The target was a 4Fe-4S dicluster domain-containing protein from Hydrogenophaga.

Target (residues cited without a prefix): MASPESRKALPVIDPARCTGCGWCVGVCPPRVLSLHAVPDWQKKSHLDDAAGCTGCARCAVRCPFDAIAMRRIPDPPPGC

Starting antibody Fv (heavy chain H: and light chain L:, each numbered sequentially): VH: QVQLQQSDAELVKPGASVKISCKASGYTFTNNNMHWAKQKPEQGLEWIGYIRPGNGNTKYNEKFKGKATLTADKSSSTAYMQLNSLTSEDSAVYFCKRSLYGHWGQGTTLTVSS VL: DIQMTQSPASLSVSVGETVTITCRASENIYYNLAWYQQKQGKSPQLLVYAADNLEDGVPSRFSGSGSGTQYSLKINSLQSEDFGSYYCQHHDFYLSTFGGGTRLEIK

This is the structural model for those sequences.
């Protein structure tokens, strides 16, 4: 079953709001975020390694364009 | 050091319009959203909306659509909020703030008095 | 729209007591909640973000907790500088809503 760490909040990036500025990449201590190319010569932030994320929320708090929200993944219900 | 300097207190008559300014310094103005909030005495805080200064895109709380208009002047690093058709219900302290969790301006008191 | 109900509206306590302030959301907000302190005549100051992360420089006697629709700010060993107003704020990508506030007064 999931460990206590499986309940940590993970960053979810809204691609419509993300500008590709890279601030979140620079503030992420475990370095689990990077910029990924998308169409029209844009880059968007992406969570590369969810297991490596500590849930510290620095990326969300420091996003200048409010493009990142923390989401917690609850344990599955017992009957799943 | 990040500083958001808001314009001085305003005393205006009902039905008028007012434009409150928020001059940013200590960071690149176009690199952050600028949010606005309203605080009436004893009634707490209400979010008004934000503007993305680099392209002028805005999002408003539905309650303030038609009441508030957010603009930005990149050349002066200044955000503006215009309030139209003022009534006594618009009397409040108004704050600008850098991004969702960022620095707050000092507040601008608006008094609408007949 | 998400409604935030904050309680209590006011609280009169003594220095050294432990205080808990609660915000209830009308639907699951998935830890997207911040707590602010506001001294009279000043702008709000961030205390806690993402429900339970303490902002740098905030004393460790402050803590946030909660999940789903219910979140709390706890102040252990209240100090004289802690009196003032407290607000929760829910923020989704497209919406931001504040709680009604809690005025914390010295007894």
């Amino acid at each position: 079953m999931a460990s206590p760490e499986s309940r940590k909040a993970l960053p979810v990036i809204d691609p419509a709001r993300c500008t590709g500025c890279g601030w979140c990449v620079g503030v992420c201590p475990p370095r689990v975020l990077s910029l990924h190319a998308v169409p029209d010569w844009q880059k968007k932030s992406h969570l590369d390694d969810a297991a490596g994320c500590t849930g510290c929320a620095r990326c969300a708090v420091r996003c200048p364009f409010d493009a990142i929200a923390m989401r917690r993944i609850p344990d599955p219900p017992p009957g799943c | 050091q990040v500083q958001l300097q808001q314009s001085d207190a305003e005393l205006v008559k009902p039905g008028a319009s007012v434009k409150i300014s928020c001059k940013a310094s200590g960071y690149t103005f176009t690199n952050n959203n600028m949010h606005w909030a309203k605080q009436k005495p004893e009634q707490g805080l209400e979010w008004i909306g934000y503007i993305r200064p680099g392209n002028g895109n805005t999002k408003y709380n539905e309650k303030f659509k038609g009441k508030a208009t957010l603009t930005a002047d990149k050349s002066s690093s200044t955000a503006y909020m215009q309030l139209n058709s003022l009534t006594s219900e618009d009397s409040a302290v108004y704050f600008c703030k850098r991004s969702l969790y960022g620095h707050w301006g000092q507040g601008t008191t608006l008094t609408v008095s007949s | 729209d998400i409604q935030m109900t904050q309680s209590p509206a006011s609280l009169s306590v003594s220095v050294g007591e432990t205080v808990t302030i609660t915000c209830r959301a009308s639907e699951n907000i998935y830890y997207n909640l911040a707590w602010y302190q506001q001294k009279q005549g000043k702008s709000p100051q961030l205390l806690v973000y993402a429900a339970d992360n303490l902002e740098d420089g905030v004393p460790s006697r402050f803590s946030g907790s909660g999940s789903g629709t219910q979140y709390s700010l706890k102040i252990n060993s209240l100090q004289s500088e802690d009196f003032g107003s407290y607000y929760c704020q829910h923020h989704d990508f497209y919406l931001s809503t504040f709680g009604g506030g809690t005025r914390l007064e010295i007894k």

All structures and outcomes were computed, and none was measured in the laboratory.

The first mutant carried H:Y50T in CDR-H2, where the tyrosine hydrogen-bonded to Arg17 and lay against it. It was predicted to bind worse than the starting design, which remained the incumbent. No reliable pose emerged, but threonine was probably too short to reach Arg17.

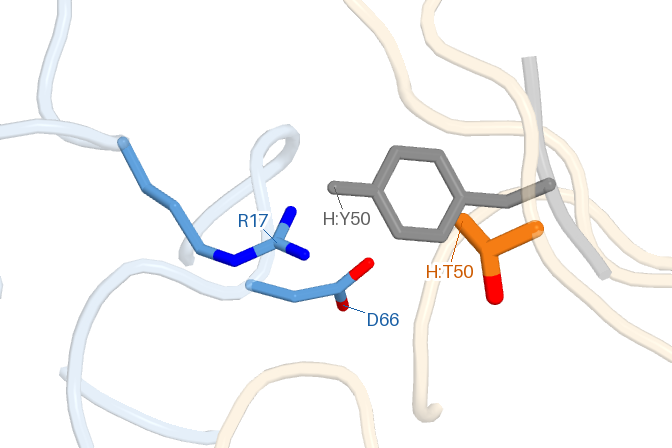
H:Y50T near target Arg17 and Asp66, with the old side chain gray, the new one orange and target residues blue. These views use one predicted model apiece and draw its polar contacts as dashes; a bond that most other predictions lack is treated as absent in the text.

The second mutant combined H:N31F, H:N32I and H:N33L in CDR-H1 with the framework edit L:Y49L. H:Asn31 grazed Pro64 and Phe65, H:Asn32 rested on Pro64, H:Asn33 hydrogen-bonded to Pro64, Phe65 and Asp66, and L:Tyr49 covered Ala57 and Val61. The set was predicted to be harmful and could not be placed with confidence. Losing the polar side chain of H:Asn33 was one plausible cause.

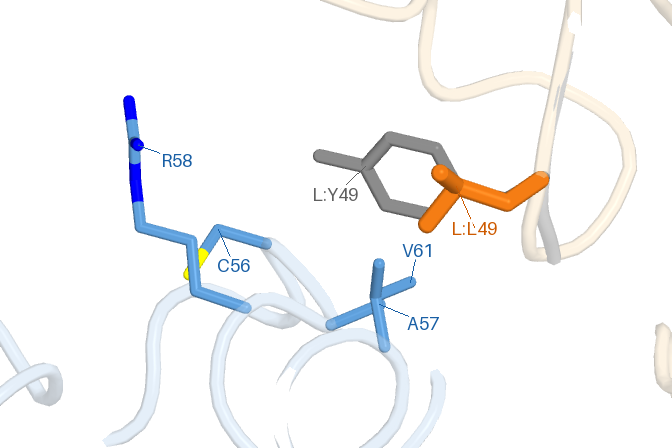
L:Y49L, laid onto the earlier design's pose, near target Ala57, Arg58 and Val61.

Next came H:N32A, H:S99Y, L:N32L and L:Y49R. H:Asn32 and H:Ser99 both touched Pro64, the serine also bonding to its backbone, while L:Asn32 bonded to the Met70 backbone and L:Tyr49 met Ala57 and Val61. This mutant came out behind in the prediction, with its position uncertain. Tyrosine may have crowded Pro64, or arginine may have been repelled by Arg58 and Arg62.

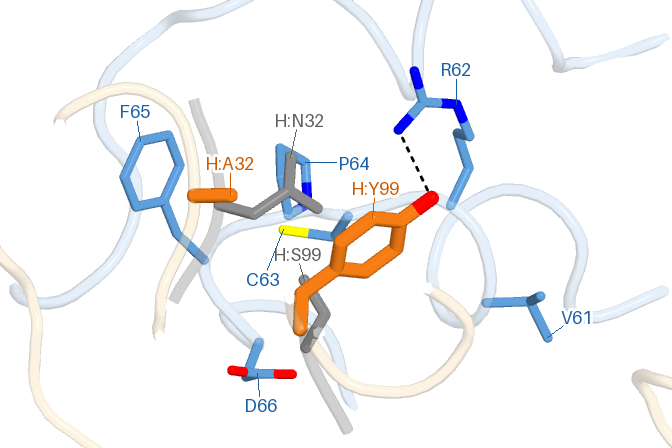
H:S99Y and H:N32A near target Pro64, Phe65 and Asp66.

H:Y101N replaced a CDR-H3 ring that sat against Val61. The edit was predicted to be damaging. Although the pose was unresolved, a small amide seemed a poor substitute for a ring on this nonpolar helical surface.

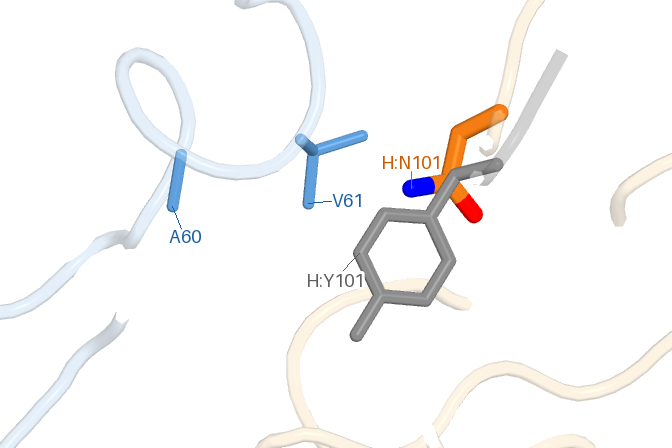
H:Y101N near target Ala60 and Val61.

Another mutant joined H:T30M to L:Y30V, L:Y31D and L:Y49E. H:Thr30 brushed Phe65, L:Tyr30 lightly touched Met70, Arg71 and Arg72, L:Tyr31 lay on Arg72, and L:Tyr49 on Ala57 and Val61. It was predicted to bind more weakly and gave no dependable pose. Removing three tyrosines probably cost packing surface, though the edits could not be separated.

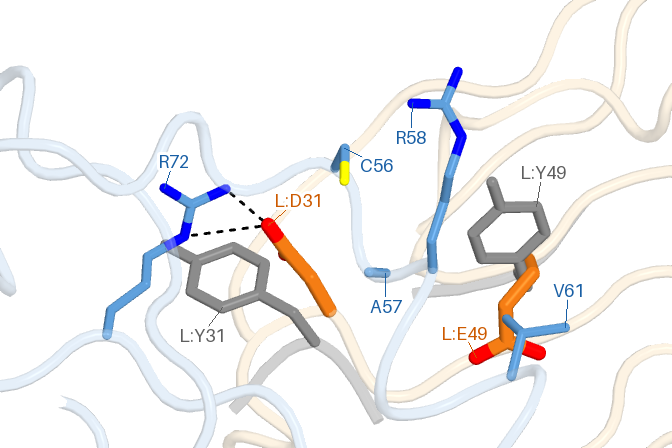
L:Y49E and L:Y31D near target Ala57, Val61 and Arg72.

H:N32F and H:Y101F altered the residues resting on Pro64 and Val61, respectively. The pair was predicted to be helpful and became the incumbent. Each phenylalanine kept its predecessor's partner, while L:Tyr49 lost contact with Ala57. Nonpolar rings plausibly suited proline and valine better, but neither edit could be credited alone.

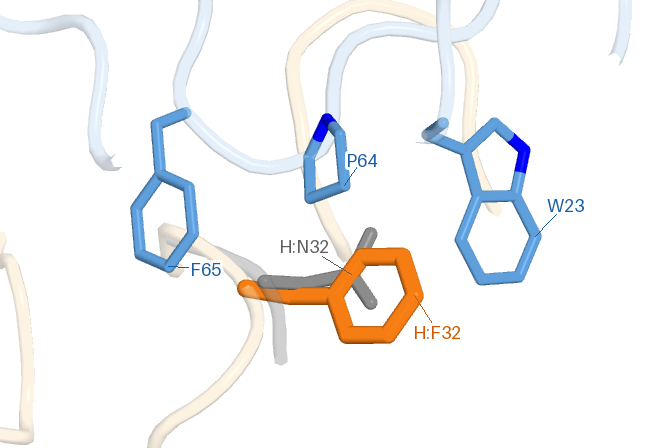
H:N32F near target Trp23, Pro64 and Phe65.

H:L100G removed the side chain of a CDR-H3 residue whose backbone hydrogen-bonded to Asp66. The mutant was predicted to bind more tightly and was carried forward. The backbone now bonded to Arg62 instead, suggesting that glycine's small size and flexibility let the loop settle against the end of the target helix.

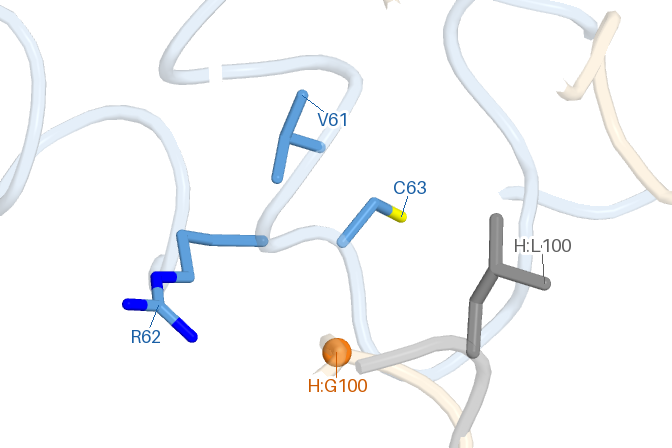
H:L100G, with the old binder laid onto the new pose, near target Val61, Arg62 and Cys63.

L:F93D changed a CDR-L3 ring that spanned Asp14, Ala67, Ile68 and Ala69. It came out far behind the incumbent in the prediction. The aspartate formed a salt bridge with Arg17 but gave up the ring's packing. One ion pair apparently could not repay the uncovering of a largely nonpolar patch.

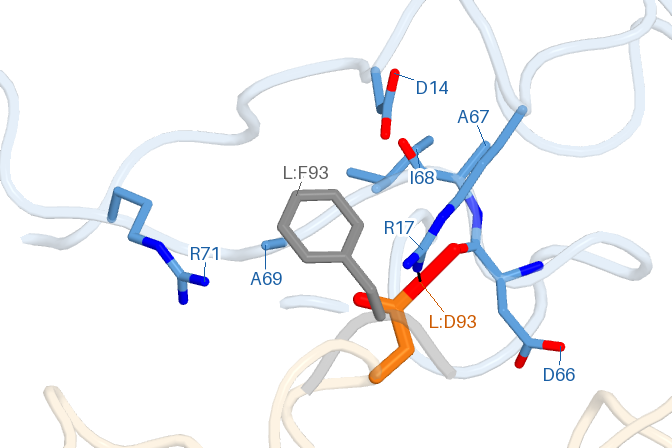
L:F93D near target Asp14, Arg17, Ala67, Ile68 and Ala69.

H:G100W and L:D92Y were made together, at the glycine bonded to Arg62 and an aspartate that formed a salt bridge with Arg71. They were predicted to be severely damaging, and no credible pose was found. Crowding by tryptophan, loss of the charge pair, or both may have been responsible.

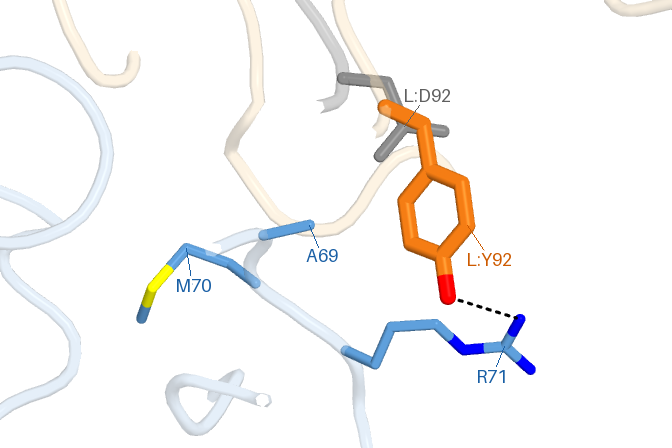
L:D92Y near target Ala69, Met70 and Arg71.

A further mutant paired H:G100M, again at the Arg62 contact, with L:N32L in CDR-L1, where the asparagine now lay against Met70. It was predicted to bind much worse. The methionine lost the Arg62 bond and only skimmed Asp66, and the leucine met Ala57 and Ala60 instead of Met70. L:Ala50 gained Val61, and L:Phe93 replaced L:Tyr94 against Arg17. Restoring bulk at H:100 may have displaced the loop, although the leucine could also have contributed.

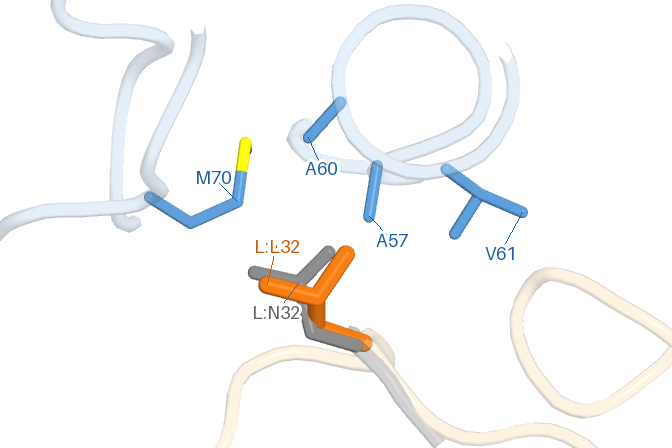
L:N32L near target Ala57, Ala60, Val61 and Met70.

L:L95S changed a CDR-L3 residue with no persistent target contact. The edit was predicted to be harmful. The serine made no lasting contact either, but H:Tyr50 and L:His91 engaged Asp66, and Arg17 passed from L:Tyr94 to L:Phe93. These shifts suggested an indirect effect on loop shape without explaining the loss.

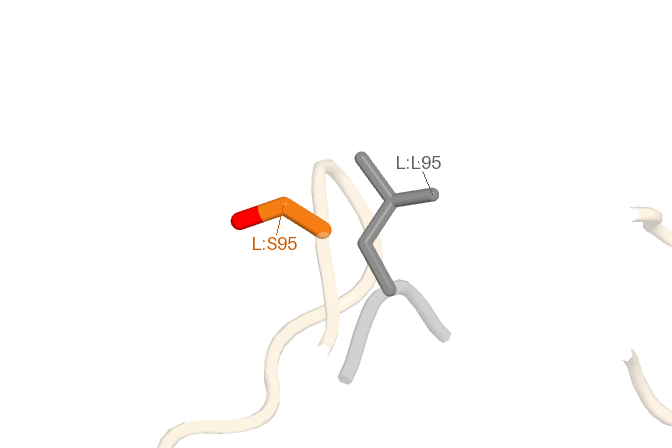
L:L95S, with no target residue close enough to be drawn.

The next mutant combined H:G54D, L:N32T, L:Y94D and L:L95S. H:Gly54 and L:Leu95 had no stable target contacts, L:Asn32 touched Met70, and L:Tyr94 lay against Arg17 and Asp66. The combination came out ahead in the prediction, and all four edits entered the incumbent. L:Asp94 formed a salt bridge with Arg17, and L:Thr32 reached both Val61 and Met70, while H:Asp54 and L:Ser95 stayed clear of the target. H:Tyr50 gained Asp66, H:Ser99 bonded to the Cys63 backbone, and H:Phe101 exchanged Val61 for Trp23. Pairing Arg17 while keeping L:Phe93 was a plausible benefit, but no edit's share was established. L:L95S, unfavorable alone, was either outweighed or behaved differently here.

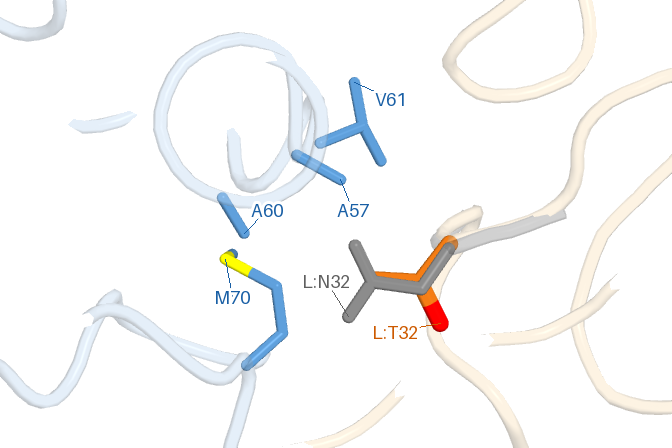
L:N32T near target Ala57, Ala60, Val61 and Met70.

H:N33Y, H:G100E, L:Y30V and L:F93R were then introduced together. H:Asn33 bonded to Pro64, Phe65 and Asp66, and H:Gly100 to Arg62. L:Tyr30 now covered Ala9, Met70 and Arg72, and L:Phe93 covered Asp14, Arg17 and Ala67 through Ala69. The mutant was predicted to bind far more weakly, with no trustworthy pose. Any of the four edits could have contributed, and L:Arg93 probably brought a positive charge close to Arg17.

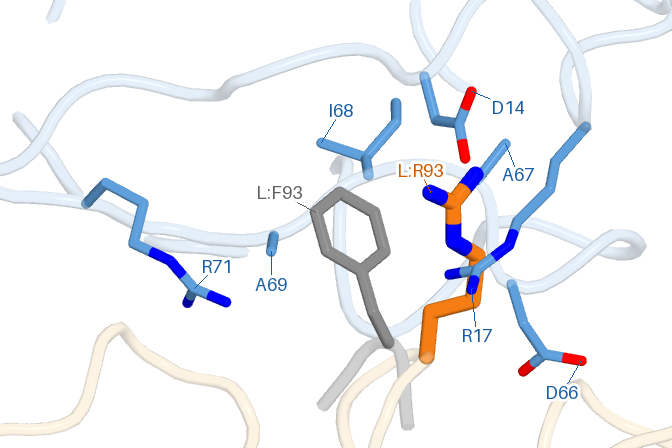
L:F93R, laid onto the earlier design's pose, near target Asp14, Arg17 and Ala67 through Ala69.

H:N33I was tested alone. The asparagine lay on Phe65, bonded through its backbone to Pro64, and bonded through its side chain to Asp66 and the Phe65 backbone. The edit was predicted to be highly damaging. Isoleucine kept the Pro64 bond and touched Phe65 and Asp66, but could form neither side-chain bond. H:Ser99 traded its Cys63 and Asp66 bonds for one to Pro64, H:Tyr50 left Asp66, and both H:Tyr50 and H:Arg52 bonded to Arg17. Packing apparently could not replace hydrogen bonding around Asp66.

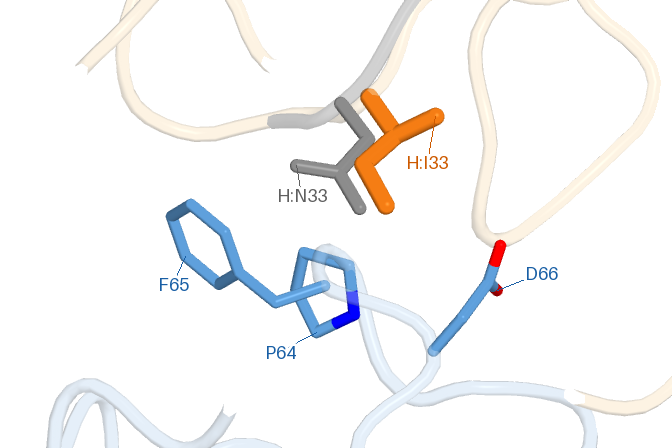
H:N33I near target Pro64, Phe65 and Asp66.

H:N33D replaced the same amide, the partner of Phe65 and Asp66, with a carboxylate of similar shape. This mutant was predicted to bind much worse than the incumbent. Aspartate retained the Pro64 bond and the Phe65 packing, but lost both side-chain bonds and put a negative charge beside Asp66. H:Arg52 gained bonds to the Arg17 and Phe65 backbones, while the salt bridge between L:Asp94 and Arg17 disappeared. Together with the isoleucine result, this suggested that the site needed a neutral hydrogen-bond donor.

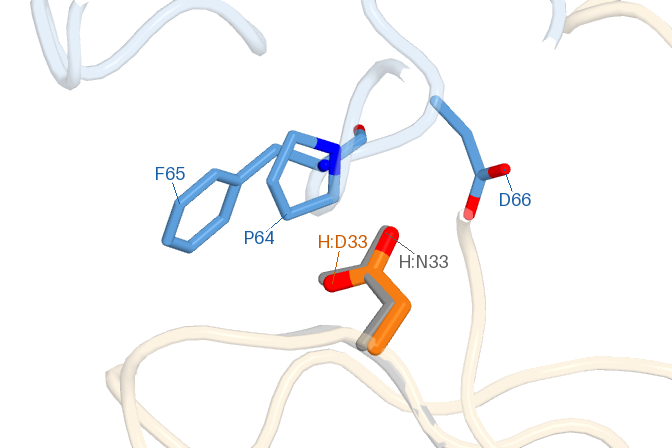
H:N33D near target Pro64, Phe65 and Asp66.

The best design overall carried H:N32F, H:G54D, H:L100G, H:Y101F, L:N32T, L:Y94D and L:L95S. It was predicted to bind far better than the starting design, with moderate confidence in the modelled interface.

Final design: VH: QVQLQQSDAELVKPGASVKISCKASGYTFTNFNMHWAKQKPEQGLEWIGYIRPDNGNTKYNEKFKGKATLTADKSSSTAYMQLNSLTSEDSAVYFCKRSGFGHWGQGTTLTVSS VL: DIQMTQSPASLSVSVGETVTITCRASENIYYTLAWYQQKQGKSPQLLVYAADNLEDGVPSRFSGSGSGTQYSLKINSLQSEDFGSYYCQHHDFDSSTFGGGTRLEIK

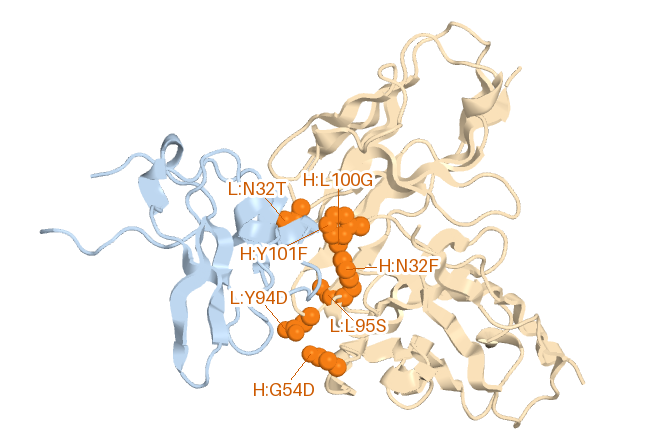
The final complex, with the target pale blue, the binder pale orange and side chains that differ from the start as orange spheres.

The predictions favored a binder that held the target's Pro64 to Asp66 loop with neutral polar groups and placed rings on the nonpolar surfaces nearby. Single edits gave the clearest support to asparagine at H:33, phenylalanine at L:93 over Ala67 through Ala69, and glycine at H:100 beside Arg62. They also favored tyrosine over threonine at H:50 and a ring over a small amide at H:101. H:His35, H:Ser99 and L:His91 supplied further hydrogen bonds to Asp66.

Around this core, the best model paired Arg17 with L:Asp94, Arg71 with L:Asp92 and Arg62 with L:Glu55. It also placed H:Phe32 on Pro64, L:Thr32 between Val61 and Met70, and tyrosines at L:30 and L:49. These choices were less certain, having been varied only in groups or not at all. The predictions argued against a nonpolar or acidic residue at H:33, bulk at H:100, and trading the L:93 ring for a charge, even one that made a salt bridge.